The target is an ArsD family protein from Romboutsia, an arsenic metallochaperone; proteins of this family hand arsenic to an efflux pump. The sequence may be one domain of it.

Target sequence: MKKMKIFESAECTVEQTPGAKKDLELMRVHIILSTLRSNGIDVERYNIVYDKSPFIENKKVYMILEDDGIESLPIIVIDDEVVMVGRYPSRGEFAKLLGISKNILINKQNNGILRYLDM

The binder is an antibody Fv, a heavy and a light variable domain, with residues numbered sequentially along each chain.

Starting design: VH: EVQLVESGAEVKKPGASVKVSCKASGYTFTDYSMHWVRQAPGQRLEWMGWIRRKKGDPKYSQKFQDRVTITRDTSASTAYMELSSLRSEDTAIYYCARGLSNDDDDSGLIVGDARGYWGQGTLVTVSS VL: QSALTQPASVSGSPGQSITISCTGTSSDVGDINLASWFQQHPGKAPKLMLYDVSKRPSGVSSRFSGSKSGNTASLTISGLQAEDEADYYCSSVDLLFTWVFGGGTKLTVL

Co-folded model of the target and the binder:
Amino acid sequence: MKKMKIFESAECTVEQTPGAKKDLELMRVHIILSTLRSNGIDVERYNIVYDKSPFIENKKVYMILEDDGIESLPIIVIDDEVVMVGRYPSRGEFAKLLGISKNILINKQNNGILRYLDM
Amino acid sequence: EVQLVESGAEVKKPGASVKVSCKASGYTFTDYSMHWVRQAPGQRLEWMGWIRRKKGDPKYSQKFQDRVTITRDTSASTAYMELSSLRSEDTAIYYCARGLSNDDDDSGLIVGDARGYWGQGTLVTVSS
Amino acid sequence: QSALTQPASVSGSPGQSITISCTGTSSDVGDINLASWFQQHPGKAPKLMLYDVSKRPSGVSSRFSGSKSGNTASLTISGLQAEDEADYYCSSVDLLFTWVFGGGTKLTVL
């Protein structure tokens, strides 16, 4: 199974502050990652404020940040390869990047919310 | 062969400015950032700032940000450090050192390795 | 730049092993995750001896080794020789893209 790591900015905390486009994106990502975890697929998340060591130790991530700044976050890594910079994957992209079926990302508790947030 | 060759020693009076040059050869100049580090007699190494390889913009240590200007001339493969409002405590050897590269192949000294190449040092003496 | 702490001096006899420590003080500055070590003889530019904690550049003797435990990096010089007498600096980078140096350690070979 491929190992996904997401390197994130300080503003990526899960909060109940609806109305901002960023907040809705982070809620969508939270729901997707929780669904993946419920299916035994654990995605590592690193926050630049709280998890500094991974950002320094991954030379590809560190160089992207040095070259282009914190606006490069989020950075998505699979098996030591950078696969996406500057945005979170869509639901379909998560499935494709992880090599899993989209059906894993659909359950009765999440389906309506995810379809709304994918708009 | 990677080389960093700095300009010659300078003697300055308090309140003057000094501009040290660092001419690079043996590599693609814009593939690496450049750092400036100084060392007063008998003192520790002290980072002054750097110029970013991709954007070519500088970043300065908080201590020097009001007095240092770091620039480069990519057509001459040369970096510059200018320190203004000199004081006697600015008497030091000033080094350039090659910084990070986005290329991580056999020359892939991204964080630590690339900083193995230093200029010979430029003595700046500030005296009344 | 006081975020990395080194002993001011260390000494050893020829043939002995010595270790120089370098300790970071916080996760904001002075993280020692990718420690580098520089050797500096009087009047010379610093020479890179180790990077990424334990990796040696080409041409550096295998007598120089490095390790890390917690937020402390260590440089070990085995088979101490007179020419090893020098100042030794640890360094690291941070997420502000600054280059942080330790205070330096003077190695005396007795």

The site is mostly helical. Target I48, F55, I56, Y62, M63, L65 and I70 offer greasy surface, K52 and K59 bring positive charge, and E66, D67 and D68 bring negative charge. In the starting model, the heavy chain lies over the acidic end, with R53 in a salt bridge to D67, while light L95 and F97 cover the greasy middle. Light D28 pairs with K52, and light D52 with K59.

Structures and binding outcomes alike are computed; plausible as they may be, nothing here has been measured. Each candidate is compared with the incumbent, the best design so far.

### Candidate 1: heavy D104N + light L95V

For the heavy D104N + light L95V candidate, in which direction does binding to the target change?

Prediction: Downward, by a large margin; the incumbent stays. Heavy D104, in CDR-H3, has no steady target contact. Light L95, in CDR-L3, sits against target K52, F55, I56 and Y62. The candidate's model is too uncertain to show new contacts. Perhaps the smaller valine fills the greasy patch less well, though the pair is not separated.

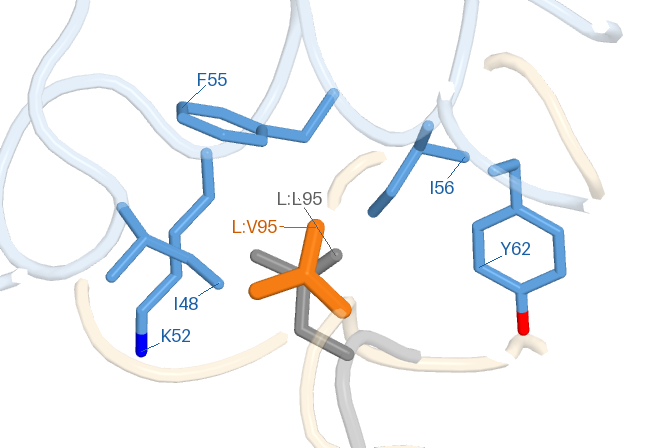
Light L95V, old side chain gray and new one orange, with target I48, K52, F55, I56 and Y62 in blue. Throughout, dashed lines are the polar contacts of just the one model drawn; the discussion ignores those that don't recur across predictions.

### Candidate 2: heavy R52L + heavy R53Y

After heavy R52L + heavy R53Y, does binding to the target go down?

Prediction: Yes, it goes down, and far. Both residues are in CDR-H2. R52 hydrogen-bonds to the backbone of target E66 and D67, and R53 forms a salt bridge with D67. The new pose cannot be trusted in detail, but neither leucine nor tyrosine carries the positive charge that suits this acidic stretch, a likely reason for the loss. The incumbent stays.

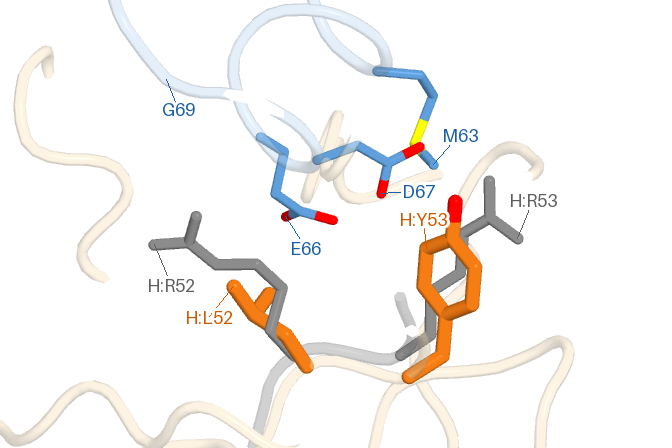
Heavy R52L and R53Y, laid onto the earlier design's pose, with target M63, E66, D67 and G69.

### Candidate 3: heavy P58A + heavy I110V

Would heavy P58A + heavy I110V hurt the binder's grip on the target?

Prediction: Yes, it would weaken binding, so the incumbent stays. P58, in CDR-H2, and I110, in CDR-H3, both lack a steady target contact beforehand, and the candidate's own interface is unresolved. The contacts therefore do not explain the drop, nor say which substitution matters.

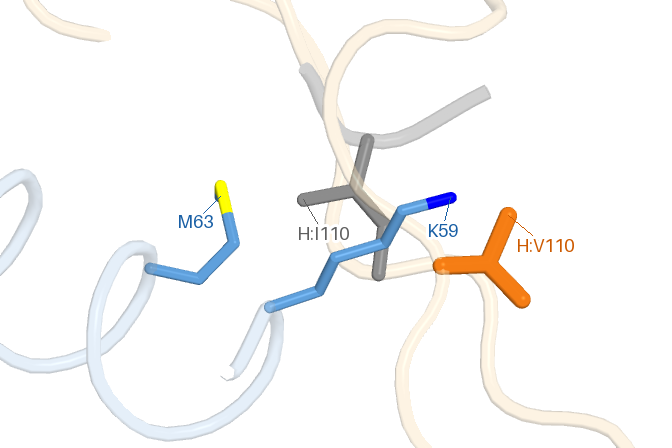
Heavy I110V, laid onto the earlier design's pose, with target K59 and M63.

### Candidate 4: heavy L100Y + light F97L

How does heavy L100Y + light F97L compare with the incumbent?

Prediction: It probably underperforms by a wide margin, and the incumbent stays. Heavy L100, in CDR-H3, rests on target E66; light F97, in CDR-L3, covers Y62, L65 and E66. No reliable new contacts emerge. Losing the aromatic ring of F97 may cost contact with Y62 and L65, but L100Y could share the blame.

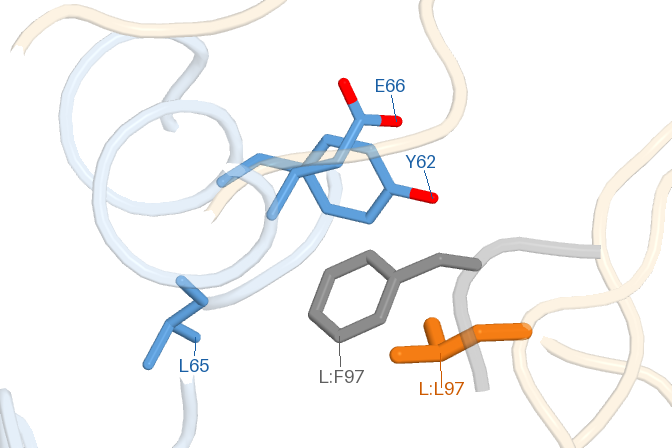
Light F97L, laid onto the earlier design's pose, with target Y62, L65 and E66.

### Candidate 5: heavy D104E + light L95R

Up, down or flat: how does heavy D104E + light L95R affect binding?

Prediction: Down, and steeply; the incumbent stays. Heavy D104 again starts without a steady contact, and D104E keeps its charge. Light L95R puts a positive charge where leucine met F55, I56 and Y62, close to the like-charged K52. That is a plausible cause, though the model gives no dependable view of the new contacts.

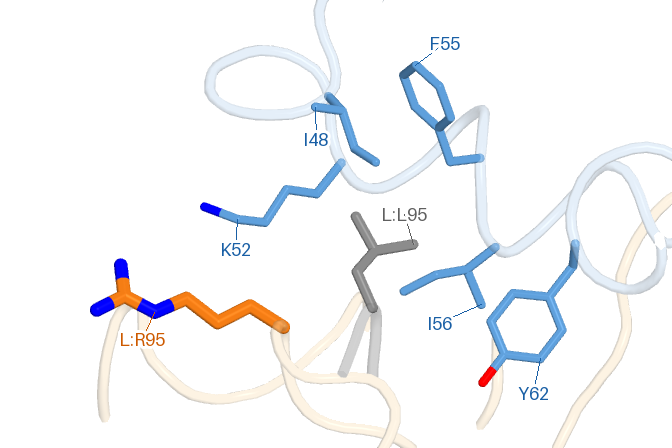
Light L95R, laid onto the earlier design's pose, with target I48, K52, F55, I56 and Y62.

### Candidate 6: heavy G108D + light T98I

If heavy G108D + light T98I is introduced, does binding go down?

Prediction: No, it goes up, and both substitutions carry forward. Heavy G108, in CDR-H3, touches nothing steadily; D108 forms a salt bridge with target K59. Light T98, in CDR-L3, has no steady contact before or after. Opposite charges meeting at K59 may explain the gain, even though heavy R52 loses its hydrogen bond to the E66 backbone.

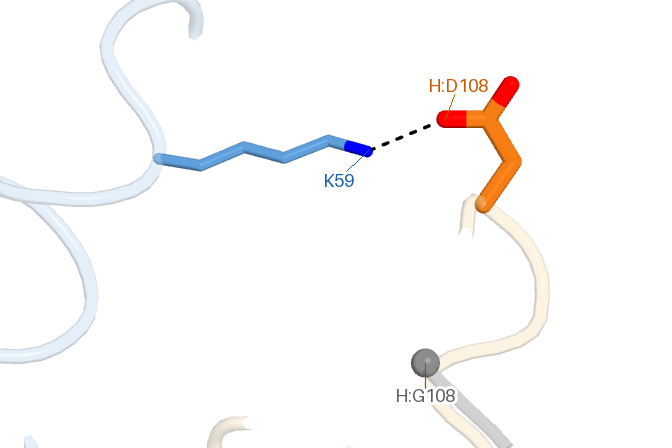
Heavy G108D, with the old binder laid onto the new pose, and target K59.

### Candidate 7: light D31Q + light F97Y

For light D31Q + light F97Y, in which direction does binding change?

Prediction: Sharply downward; the incumbent stays. D31, in CDR-L1, lies against target I56, and F97 against Y62, L65 and E66. The new arrangement is too unsure to read. Tyrosine keeps the ring but adds a polar hydroxyl, which may suit this greasy spot less; D31Q also removes a negative charge, so the cause stays open.

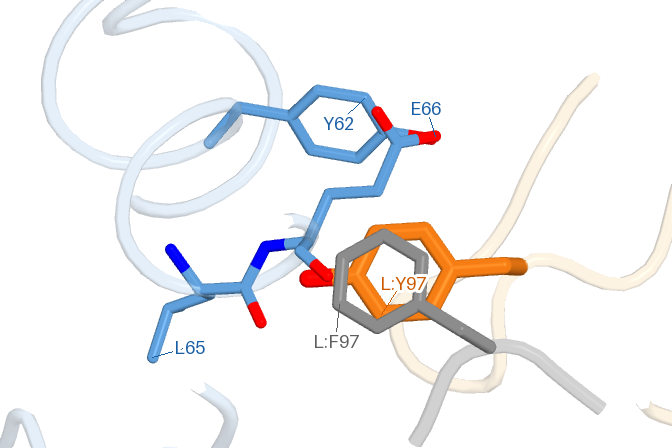
Light F97Y, with target Y62, L65 and E66.

### Candidate 8: heavy S33N + light N33D

After heavy S33N + light N33D, does binding go down?

Prediction: No, it goes up instead, and both substitutions carry forward. Heavy residue 33, in CDR-H1, only grazes target E66 before and after. Light residue 33, in CDR-L1, likewise grazes S53 and I56 throughout. Heavy D113 now comes near the like-charged E66, which should not help, so the contacts leave the gain unexplained.

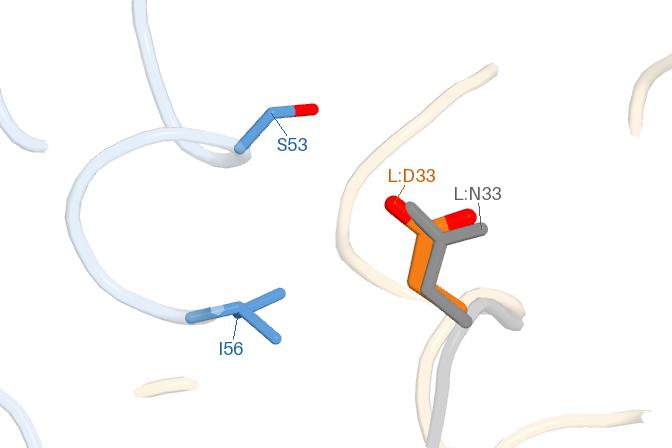
Light N33D, with target S53 and I56.

### Candidate 9: heavy L109K + heavy V111K

Would heavy L109K + heavy V111K hurt the binder's grip?

Prediction: No, binding should hold about steady, and the incumbent stays. Both positions are in CDR-H3. Residue 109 has no steady contact as leucine or lysine. Residue 111 moves from target Y62 to I56; lysine's long carbon chain can still lie on a greasy surface, perhaps why little is lost.

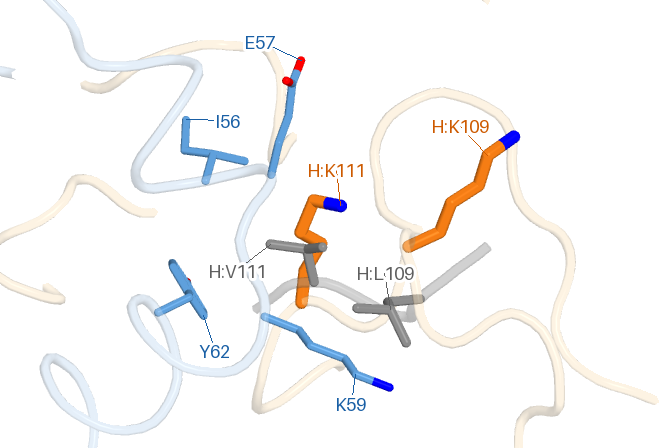
Heavy V111K and L109K, with target I56, E57, K59 and Y62.

### Candidate 10: heavy N102T + heavy D113T + light D33L + light F97Y

How does heavy N102T + heavy D113T + light D33L + light F97Y compare with the incumbent?

Prediction: It probably falls far short, and the incumbent stays. Heavy N102 has no steady contact, and heavy D113 sits near like-charged E66, both in CDR-H3. Light D33 skims S53 and I56, while light F97 covers Y62, L65 and E66. The resulting pose is unclear. The added hydroxyl at light 97 is again a suspect, but four substitutions change together.

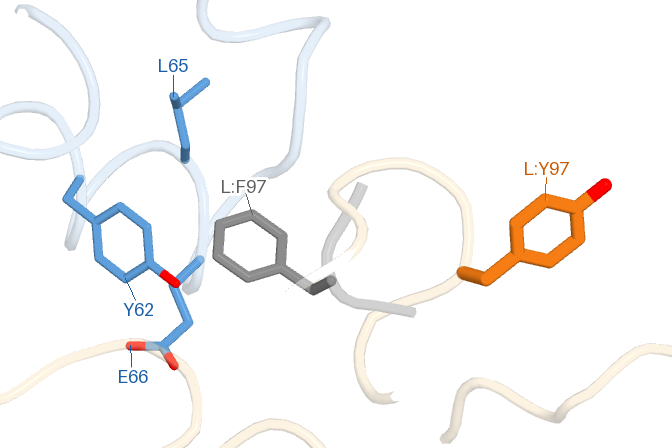
Light F97Y, laid onto the earlier design's pose, with target Y62, L65 and E66.

### Candidate 11: heavy K54H + light L96V

Up, down or flat: what does heavy K54H + light L96V do to binding?

Prediction: Down, by a large margin; the incumbent stays. Heavy K54, in CDR-H2, lies along target D67, and histidine there makes only slight contact. Light residue 96, in CDR-L3, has a faint touch on I70 either way. Histidine is shorter and mostly uncharged at neutral pH, so a weaker match to D67 may contribute.

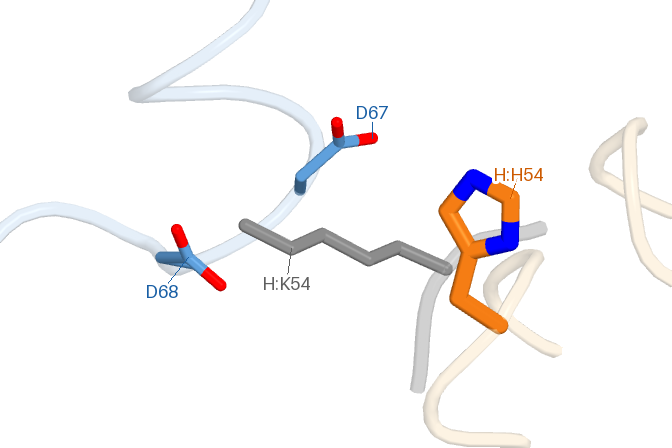
Heavy K54H, with target D67 and D68.

### Candidate 12: heavy G112L + light L95M

If heavy G112L + light L95M is introduced, does binding drop?

Prediction: Yes, it drops, and the incumbent stays. Heavy G112, in CDR-H3, loses its slight touch on target Y62 when it becomes leucine. Light M95 keeps the whole greasy contact of L95, with I48, K52, F55 and Y62. So small a change in contacts does not account for the loss.

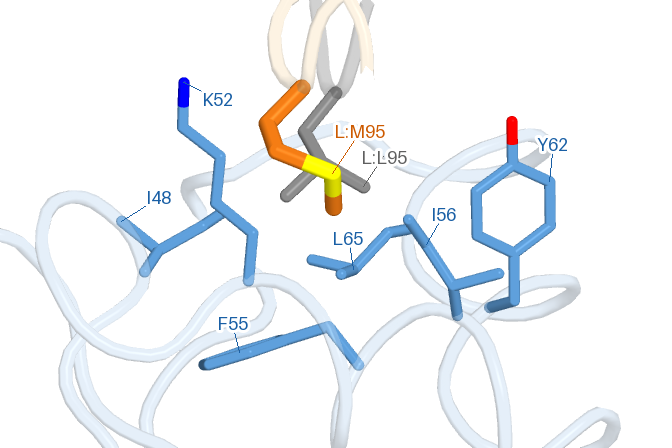
Light L95M, with target I48, K52, F55, I56, Y62 and L65.

### Candidate 13: heavy D103T + heavy G112S

For heavy D103T + heavy G112S, in which direction does binding change?

Prediction: No clear direction; it stays about level, and the incumbent stays. Both residues are in CDR-H3. Position 103 has no steady contact before or after, and S112 loses the glycine's light touch on target Y62. Heavy I110 gains contact with M63, which may offset that small loss.

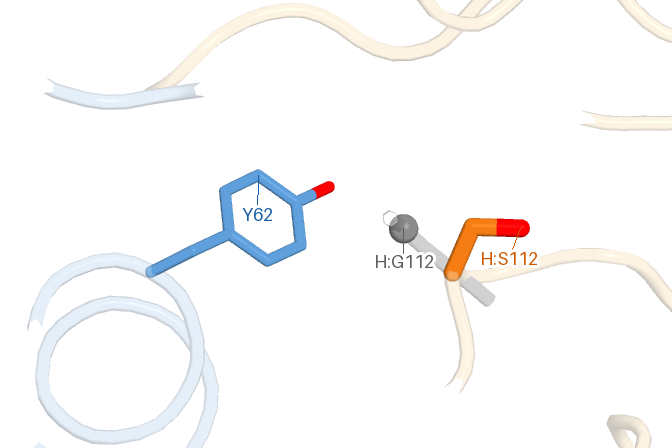
Heavy G112S, with target Y62.

### Candidate 14: heavy D31S + heavy L109K + heavy I110V + light W99H

After heavy D31S + heavy L109K + heavy I110V + light W99H, does binding go down?

Prediction: No, it goes up, and all four substitutions carry forward. Heavy 31, in CDR-H1, heavy 110 and light 99, in CDR-L3, have no steady contact before or after. Heavy K109 now lies against target K59 and M63, the G112 backbone hydrogen-bonds to Y62, and D113 no longer crowds E66. Relief of that like-charge clash may help, but no single substitution earns the credit.

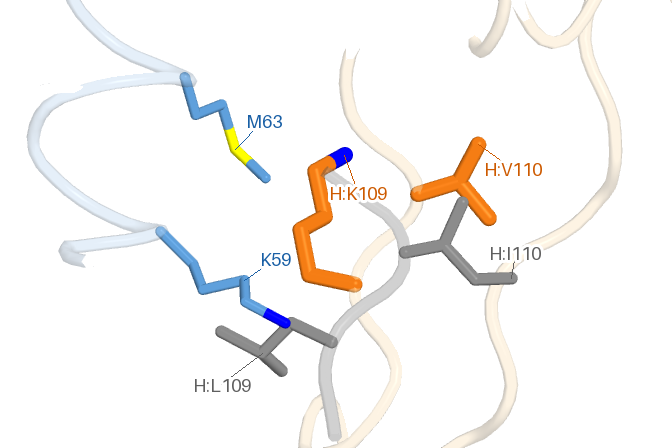
Heavy L109K and I110V, with target K59 and M63.

### Candidate 15: heavy R52N + heavy V111E + light L34Y + light L96W

Would heavy R52N + heavy V111E + light L34Y + light L96W weaken the binder's grip?

Prediction: Yes, it would weaken binding, so the incumbent stays. Heavy N52 hydrogen-bonds to the backbone of target E66 and D67, and light Y34, in CDR-L1, to that of I56. Yet heavy E111 leaves Y62, and light W96 trades I70 for K52. The G112 hydrogen bond and a salt bridge from light D31 to K52 also vanish; losing that charge pair may outweigh the gains.

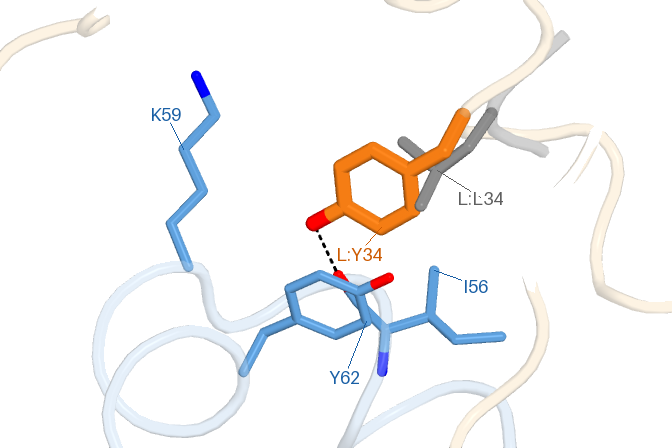
Light L34Y, with the old binder laid onto the new pose, and target I56, K59 and Y62.

### Candidate 16: heavy S107R + light L95A

How does heavy S107R + light L95A compare with the incumbent?

Prediction: It probably underperforms badly, and the incumbent stays. Heavy S107, in CDR-H3, gives up a faint touch on target K59. Light A95 keeps only K52, losing I48, F55 and Y62. The pose shifts: heavy K55 gains a salt bridge with E71, but light D31 loses its own with K52. Alanine's small side chain probably leaves the greasy patch poorly covered.

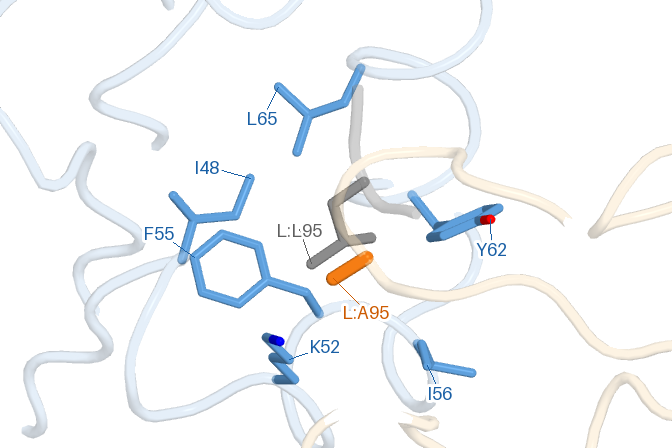
Light L95A, with target I48, K52, F55, I56, Y62 and L65.

### What this target wants

The best design is candidate 14, predicted to bind far better than the start, through an interface modelled with moderate confidence. It carries heavy D31S, S33N, G108D, L109K and I110V, and light N33D, T98I and W99H.

Final design: VH: EVQLVESGAEVKKPGASVKVSCKASGYTFTSYNMHWVRQAPGQRLEWMGWIRRKKGDPKYSQKFQDRVTITRDTSASTAYMELSSLRSEDTAIYYCARGLSNDDDDSDKVVGDARGYWGQGTLVTVSS VL: QSALTQPASVSGSPGQSITISCTGTSSDVGDIDLASWFQQHPGKAPKLMLYDVSKRPSGVSSRFSGSKSGNTASLTISGLQAEDEADYYCSSVDLLFIHVFGGGTKLTVL

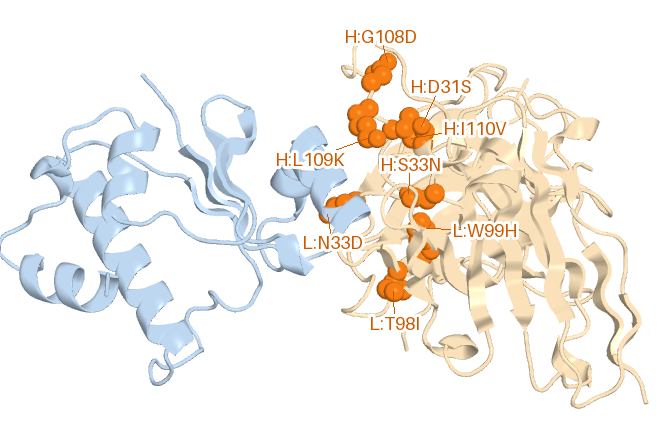
The whole final complex, target pale blue and binder pale orange, with side chains that differ from the start as orange spheres.

The predictions favor a greasy centre. At light 95, leucine over I48, F55 and Y62 looks best: valine, arginine, methionine and alanine all come with losses. At light 97, phenylalanine over Y62 and L65 is favored over leucine or tyrosine. Every one of these swaps had company, so the pattern is suggestive, not proven.

Over the acidic end, the predictions favor positive side chains at heavy 52, 53 and 54, near E66 and D67; uncharged replacements accompany losses, again in combination. Near K52, an acid at light 31 is a sensible partner. An acid at heavy 108 accompanies a gain, but its salt bridge with K59 is absent from the final model, so that lesson is tentative.

Heavy CDR-H3 is more forgiving. Position 111 tolerates lysine in one pairing, while glutamate appears in a weaker candidate. At 112, serine holds level and leucine accompanies a loss, so a small residue seems safer. L109K is flat in one combination and part of a gain in another, and I110V appears in both a loss and a gain: company matters.

The predictions advise against polar or undersized side chains in the greasy centre, loss of positive charge beside D67, and acids crowding E66. Substitutions away from the interface can also accompany real shifts that contacts do not explain, so testing them singly would teach the most.